A phenylalanine on a helix of shikimate kinase anchors the site in question. It forms a hydrophobic patch with two leucines, a valine and a methionine, bordered by two glutamates and a short glycine-containing loop.

The target's sequence is: MQHLVLIGFMGSGKSSLAQELGLALKLEVLDTDMIISERVGLSVREIFEELGEDNFRMFEKNLIDELKTLKTPHVISTGGGIVMHENLKGLGTTFYLKMDFETLIKRLNQKEREKRPLLNNLTQAKELFEKRQALYEKNASFIIDARGGLNNSLKQVLQFIA

The starting design is a 63-residue minibinder: MKFPLSYQYFLKKRKDSVLIIFIFKYKGKDAYITITKPLSFLKFSEEEYKKLFLEVVEEKFSR

The predicted pose of the binder on its target:
């Protein structure tokens, strides 16, 4: 069995699904953003602010190569930008947790507990969503309809790997 | 022994310490090392950071 790799936008439920998959399949769970943050000593936000996006992407690329050397299958939750890396190919079976832009924005506002100027942030967020959606679909082994919630997403993944 | 000749470093000040992050290439691959030091390290010259980098790389890769 290859790694089970979850891709998709922040707010799509990747972390929660990864934990449930790990429990259901008795697999270890890894989160690429958490690993990078723990190793660098900064939050992901701090890495972007202090070290820049290029260094964060370098950390991601290196981690992908490292995860390919693992001897046992894992469930891997990834950051929203992981699909920018060509070396993502061959890491494992990828599941894109697909969700509509409106639902993602509602989830982000509630979870982040931040208020942002709606006009400028929404325009930038929509542009990012549209750009990234094509990359997620291109990199997905399977597309999961995440609109139905965590248990629905879990059932879909388990049906695909059965 | 051949050590990396080029690197970047970044400093993050904390309440009672500074986080120093070195980013470099080692044997052709991208690498990084994070260390925590007292606040006095914020006043290091570029030459002092270079010496610190070389010591840390040697310690980590020459075990």
């Amino acid at each position: 069995m290859q790694h089970l790799v979850l891709i998709g936008f922040m707010g799509s439920g990747k972390s929660s699904l990864a934990q449930e998959l790990g429990l259901a399949l008795k697999l270890e769970v890894l989160d690429t953003d958490m690993i990078i943050s723990e190793r660098v000593g900064l939050s992901v936000r701090e890495i972007f602010e202090e070290l820049g996006e290029d260094n964060f992407r370098m950390f991601e690329k290196n981690l992908i190569d490292e995860l390919k050397t693992l001897k046992t299958p894992h469930v891997i939750s990834t950051g929203g930008g992981i699909v920018m890396h060509e070396n993502l190919k061959g890491l494992g079976t990828t599941f894109y947790l697909k969700m509509d832009f409106e639902t993602l924005i509602k989830r982000l506002n509630q979870k982040e507990r931040e208020k942002r100027p709606l006009l400028n942030n929404l325009t930038q967020a929509k542009e990012l969503f549209e750009k990234r959606q094509a990359l997620y679909e291109k990199n997905a082994s399977f597309i999961i309809d995440a609109r139905g919630g965590l248990n629905n997403s879990l059932k879909q993944v388990l049906q695909f790997i059965a | 022994m051949k050590f990396p000749l080029s690197y970047q470093y970044f400093l993050k000040k904390r309440k009672d310490s500074v986080l120093i992050i070195f980013i470099f290439k080692y044997k052709g691959k991208d690498a990084y090392i994070t260390i925590t030091k007292p606040l006095s390290f914020l006043k290091f010259s570029e030459e002092e950071y270079k010496k610190l980098f070389l010591e840390v790389v040697e310690e980590k890769f020459s075990r």

The binder lays three strands across this site. On the first, F10 rests against target L51, while K12 forms salt bridges with target E46 and E50. In the following loop, R14 hydrogen-bonds to the backbone of target G41. L19, I21 and I23 on the second strand span the patch from target L42 to F59, and D30, Y32 and T34 on the third run from target N62 to V40.

All structures here are predicted, and every change in binding is a computational model's judgment of them, with nothing measured. Each step alters the best design so far, called the reference, and is compared with it.

Step 1 changes F to L at position 53, and the model finds the design more likely to bind. Neither residue, on the binder's second helix, keeps contact with the target. Binder I21 gains target V40 while L19 loses target L42, so the effect may be indirect. L53 enters the reference.

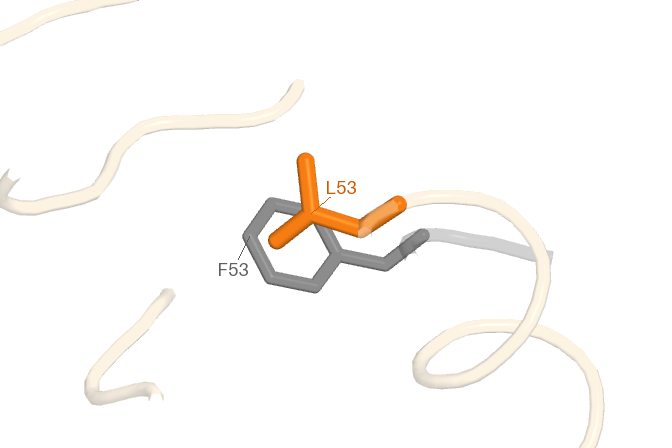
F to L at position 53, with no target residue near enough to draw; close-ups show old side chains in gray, new ones in orange and target residues in blue. The close-ups each come from a single predicted structure, whose polar contacts are dashed; the text goes by what most predictions agree on, which may be fewer bonds.

Step 2 combines F to Y at position 10, R to K at position 14 and I to V at position 23. By the model, binding is far less likely. Y10 keeps target L51 and adds a hydrogen bond to N55, and V23 retains the isoleucine's contacts. K14, however, only grazes the target loop and loses the bond to G41, while binder Y32 slips off target V40. The blame cannot be divided here, and all three are dropped.

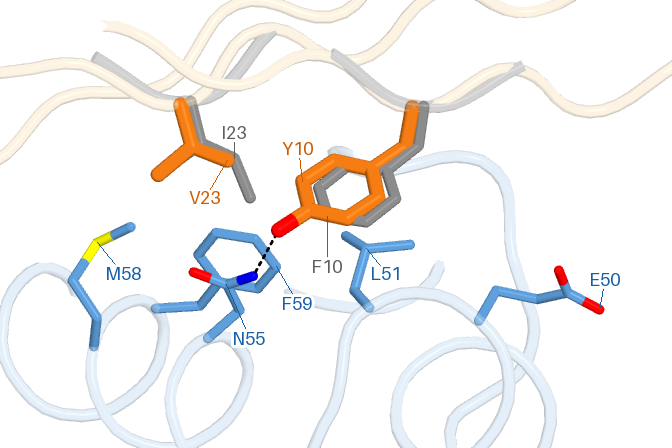
I to V at position 23 and F to Y at position 10, with target E50, L51, N55, M58 and F59.

Step 3 makes L to T at position 5, I to V at position 23 and Y to W at position 32, giving a design predicted to be slightly more likely to bind. The broader W32 ring keeps target V40, M58 and F59 and also reaches R39. V23 adds target M58, while loop position 5 stays clear of the interface. Fuller coverage of the patch may explain the gain, though no replacement is isolated. All three carry forward.

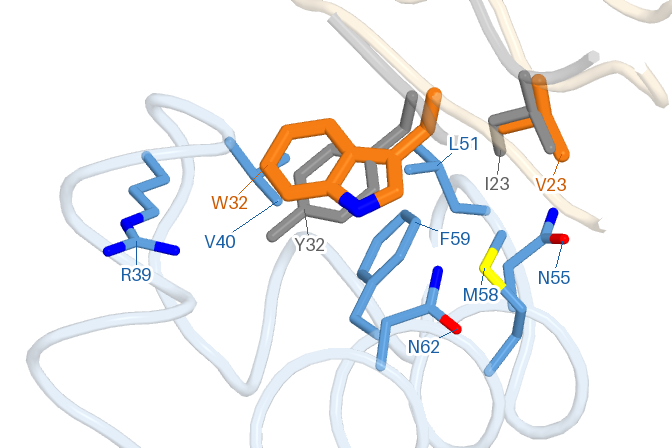
Y to W at position 32 and I to V at position 23, with target R39, V40, N55, M58 and F59.

Step 4, T to N at position 36, leaves the design less likely to bind in the model. This third-strand position has no lasting target contact either way, so contacts offer no explanation. The reference keeps T36.

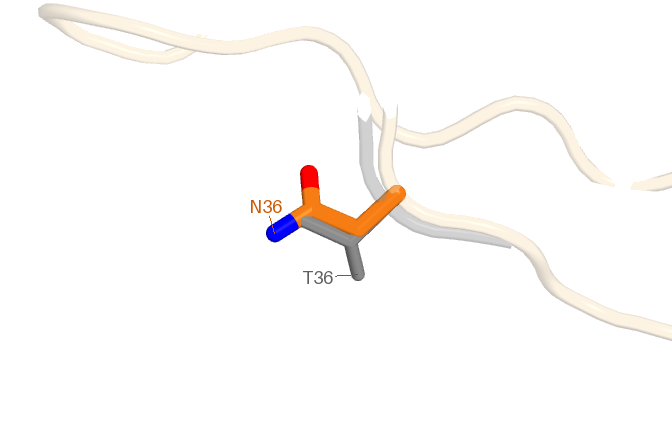
T to N at position 36, with no target residue in drawing range.

Step 5 changes T to Q at position 34, and predicted binding becomes less likely. Threonine nestles against target V40 and hydrogen-bonds to its backbone, whereas glutamine only brushes R39, V40 and G41. Binder K12 also loses its bridge to target E46, and I21 and V23 lose target L42 and F59, respectively. The longer side chain probably fits poorly where the chains approach so closely. T34 stays.

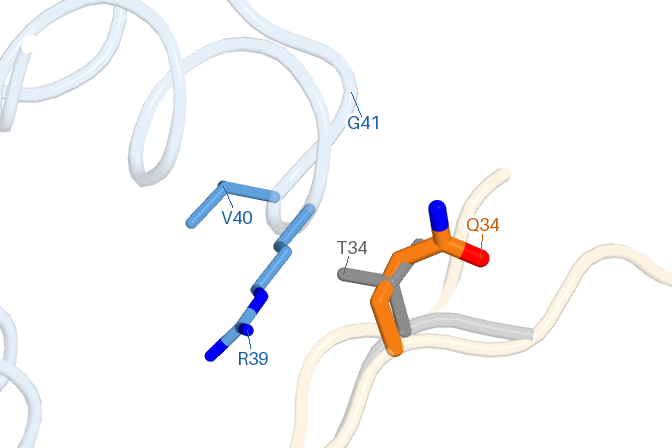
T to Q at position 34, beside target R39, V40 and G41.

Step 6 brings W to Y at position 32, F to L at position 44 and E to I at position 59. The model rates it about as likely to bind. Y32 holds target V40 and F59 but gives up R39 and M58, perhaps offset by a new hydrogen bond from binder T34 to the backbone of target R39. The other two replacements lie outside the interface, and the reference stands.

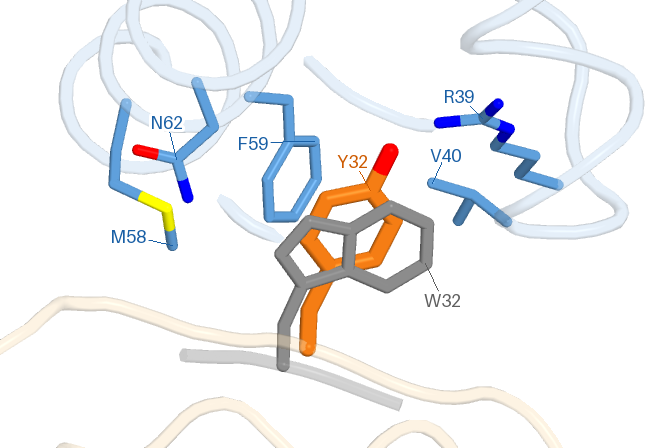
W to Y at position 32, with target R39, V40, M58, F59 and N62.

Step 7 replaces a single residue, R to I at position 14, and the design is far less likely to bind, by the model. Isoleucine's side chain cannot donate the hydrogen bond that arginine makes to target G41, and it finds no stable contact of its own. Gains elsewhere, such as binder W32 touching target N62, do not compensate. This loop position seems to need a long, positively charged donor, and R14 remains.

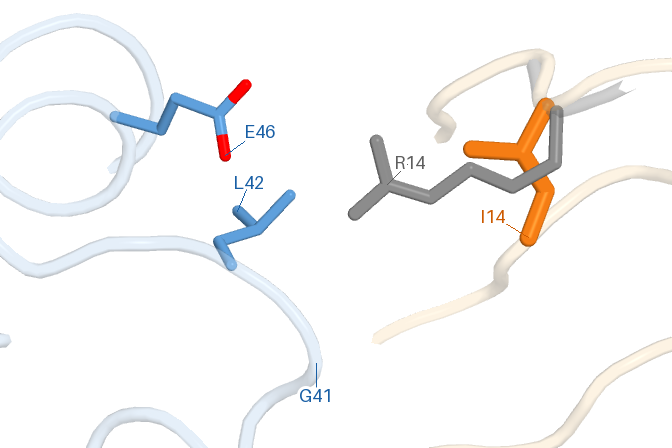
R to I at position 14, near target G41, L42 and E46.

Step 8 joins F to Y at position 10, A to Y at position 31 and W to I at position 32. Binding is computed to be far less likely. I32 still meets target V40 and F59 but misses R39 and M58, Y31 loses alanine's faint touch on target M58, and V23 leaves target N55. Y10 again hydrogen-bonds to that asparagine, a reminder that an added bond need not improve a design. Losing the ring at 32 and adding the hydroxyl at 10 are both suspects. Nothing is kept.

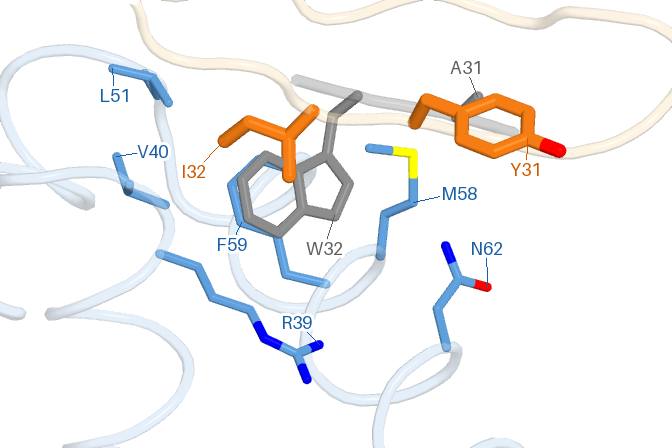
W to I at position 32 and A to Y at position 31, with target R39, V40, M58 and F59.

Step 9 changes F to I at position 10, which the model judges far less likely to bind. Phenylalanine lies against target L51, but with isoleucine the binder can no longer be placed reliably. Both are hydrophobic, so the ring's reach or flat face probably matters. F10 is retained.

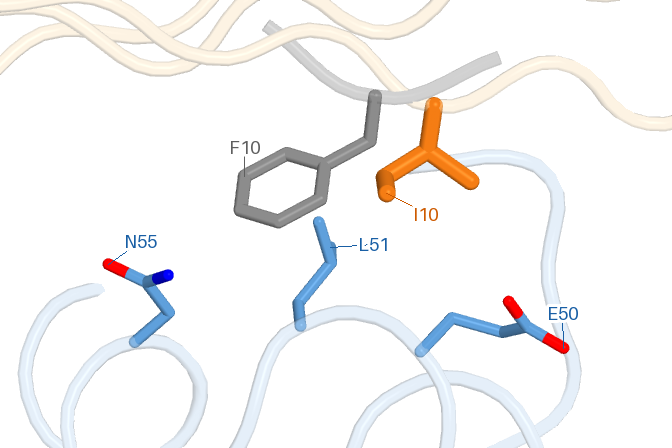
F to I at position 10, with target E50, L51 and N55.

Step 10, T to S at position 34, makes binding slightly more likely in the model. Serine preserves both the packing against target V40 and the hydrogen bond to its backbone, and binder L19 regains target L42. Together with the glutamine result, this suggests that a short hydroxyl side chain suits the spot and threonine's methyl is dispensable. S34 joins the reference.

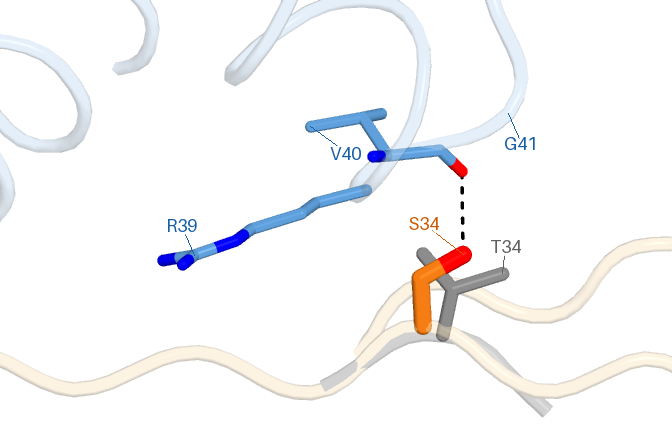
T to S at position 34, beside target R39, V40 and G41.

Step 11 makes Q to T at position 8, F to V at position 10 and A to W at position 31. The design is predicted to be far less likely to bind, and no dependable complex emerges. In the reference, Q8 only skims target N55, and A31 target M58 and N62. Removing the F10 ring could be enough, given step 9, although bulky W31 may contribute. The set is discarded.

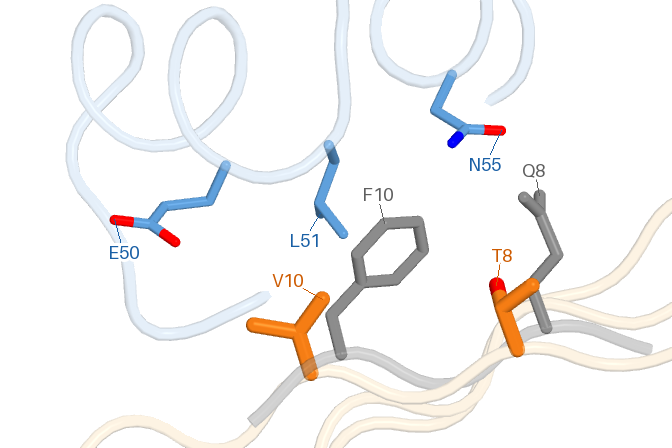
F to V at position 10 and Q to T at position 8, with target E50, L51 and N55.

Step 12 combines K to H at position 12, I to F at position 21 and D to V at position 30. The model finds binding far less likely and cannot settle on an arrangement. Histidine, shorter and mostly neutral, would hardly sustain lysine's bridges to target E46 and E50. Phenylalanine may crowd the space I21 fills among target V40, L42 and L51, and valine alters a residue lying against target M58 and N62. Any could be responsible, and none is adopted.

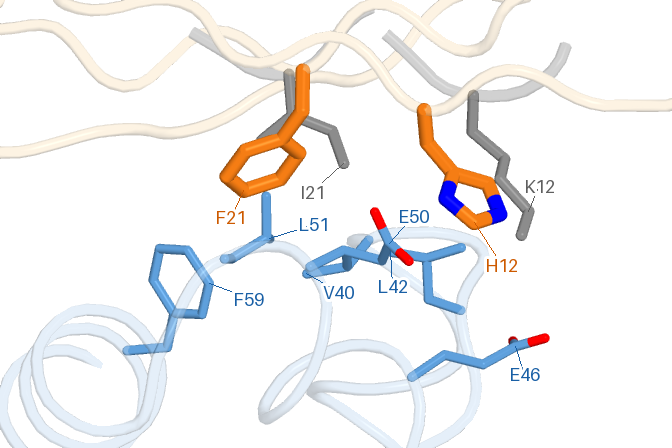
I to F at position 21 and K to H at position 12, with target V40, L42, E46, E50 and L51.

Step 13 brings K to R at position 12, W to Y at position 32 and S to F at position 34. By the model, this design is far less likely to bind, and its placement is too uncertain to read contacts. Arginine keeps the charge and Y32 is tolerated in step 6, so suspicion falls mainly on F34, a large ring where a small hydroxyl meets target V40. The reference is unchanged.

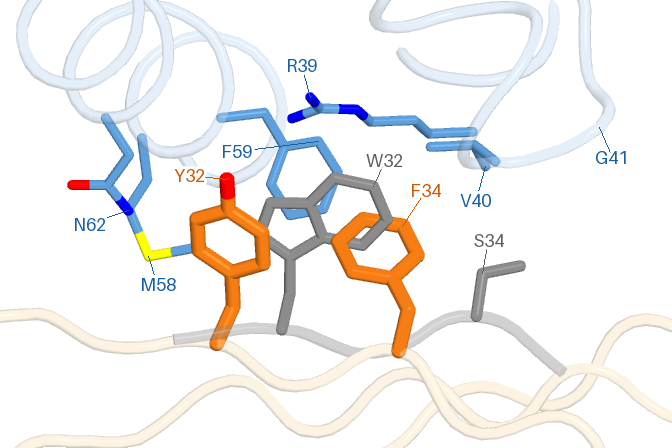
W to Y at position 32 and S to F at position 34, with target R39, V40, G41, M58 and F59.

Step 14 changes K to Y at position 12, D to I at position 30 and S to Q at position 34. Predicted binding is far less likely, with no trustworthy picture of the interface. Tyrosine removes the charge facing target E46 and E50, and Q34 is already unfavorable alone. The part played by I30 is unknown, and all three are set aside.

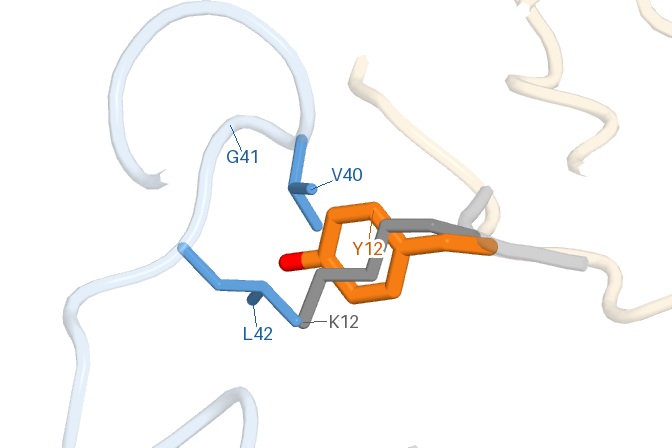
K to Y at position 12, with the old binder overlaid on the new pose, near target V40, G41 and L42.

Step 15 makes M to S at position 1, W to Y at position 32 and R to N at position 63, and the modelled likelihood of binding hardly moves. Neither chain end engages the target. Y32 keeps target R39, V40 and F59, though both it and V23 lose target M58. Either aromatic residue appears serviceable at 32, and the reference stays as it is.

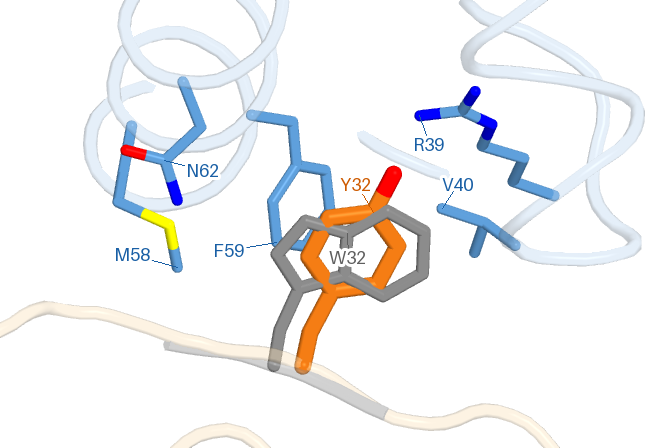
W to Y at position 32, facing target R39, V40, M58, F59 and N62.

Step 16 joins S to F at position 17, T to N at position 36 and K to R at position 37. The model considers it slightly more likely to bind. None of these residues holds a target contact, but R14, in the same loop as F17, gains a salt bridge to target E46, which may account for the benefit. All three carry forward, including N36, which is unfavorable alone in step 4.

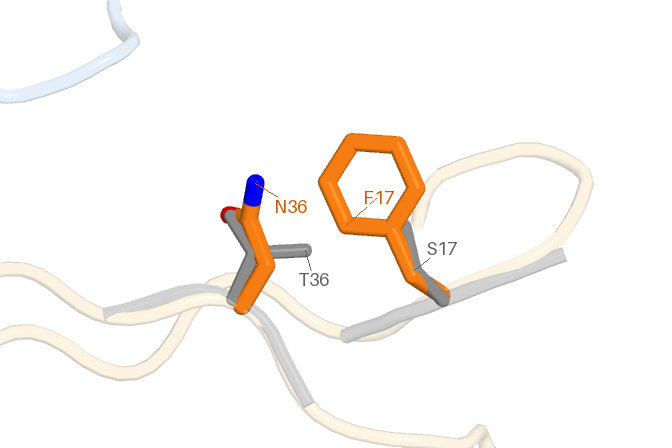
S to F at position 17 and T to N at position 36, with no target residue close enough to show.

Step 17 combines M to S at position 1, V to L at position 56 and S to E at position 62, and binding is computed to be slightly more likely. These positions, at the chain's start and on the second helix, lie off the interface, and the unchanged contacts leave the gain unexplained. This design becomes the reference.

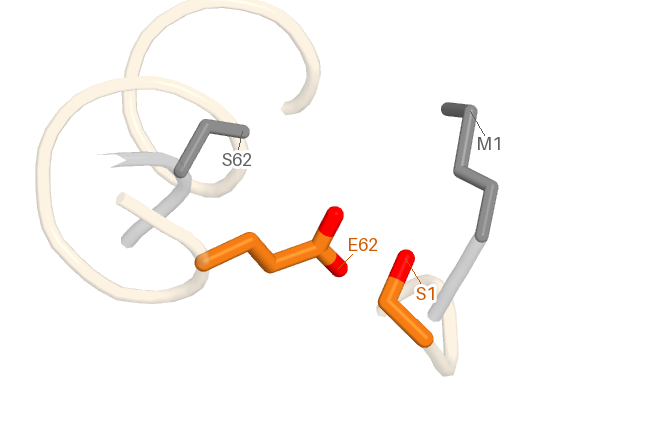
M to S at position 1 and S to E at position 62, with no target residue in drawing range.

Step 18 changes S to D at position 6, R to K at position 14 and R to N at position 63. The result is about as likely to bind, by the model. Positions 6 and 63 do not engage the target. K14 loses arginine's links to target G41 and E46, while K12 loses target E46 and I21 target V40, so the contacts do not explain the even outcome. Positive charge at 14 may suffice here, which also casts suspicion on Y10 in step 2. The reference is kept.

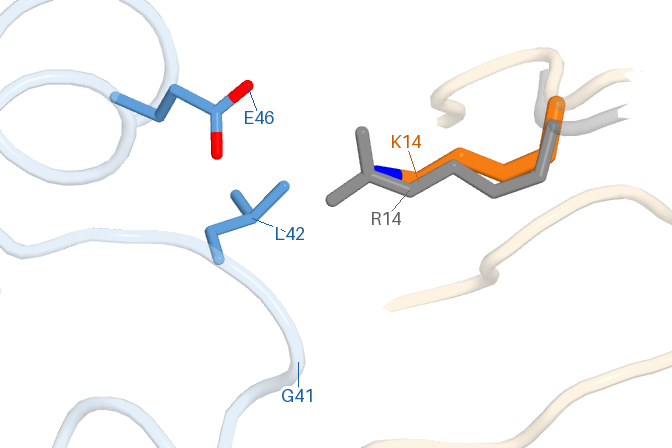
R to K at position 14, near target G41, L42 and E46.

The best design overall comes from step 17 and accumulates the replacements of steps 1, 3, 10, 16 and 17. The model rates it far more likely to bind than the start and predicts its interface with confidence.

Its sequence is: SKFPTSYQYFLKKRKDFVLIIFVFKYKGKDAWISINRPLSFLKFSEEEYKKLLLELVEEKFER

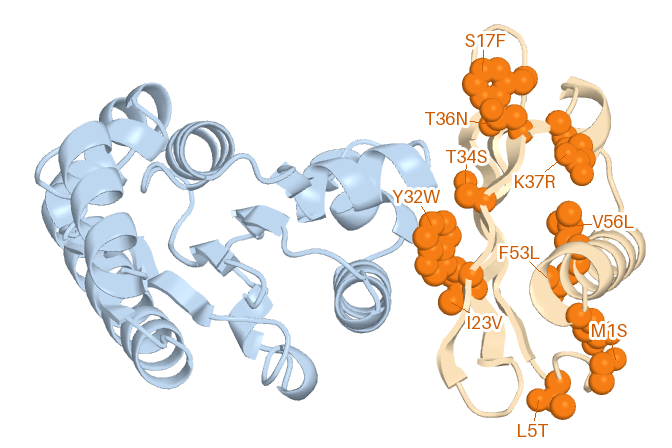
The final complex, with the target pale blue, the binder pale orange and side chains that differ from the start as orange spheres.

The predictions favor a binder whose sheet covers the hydrophobic patch and makes polar contacts at its edges. The cover comes from phenylalanine at 10 against target L51, aliphatic residues at 19, 21 and 23, and tryptophan or tyrosine at 32 over target V40 and F59. At the edges, they favor lysine at 12 for target E46 and E50, a long positive residue at 14, with arginine making the fuller contacts, and serine or threonine at 34 for the backbone of target V40. D30 meets target M58 and N62, though its contribution is never isolated.

The predictions disfavor branched aliphatic residues at 10, isoleucine at 14 and long or bulky residues at 34. Combinations that put tyrosine at 10, remove the charge at 12 or remove the ring at 32 also fare poorly. The modelled gains come from conservative replacements at the interface and from changes outside it, each modest and together large.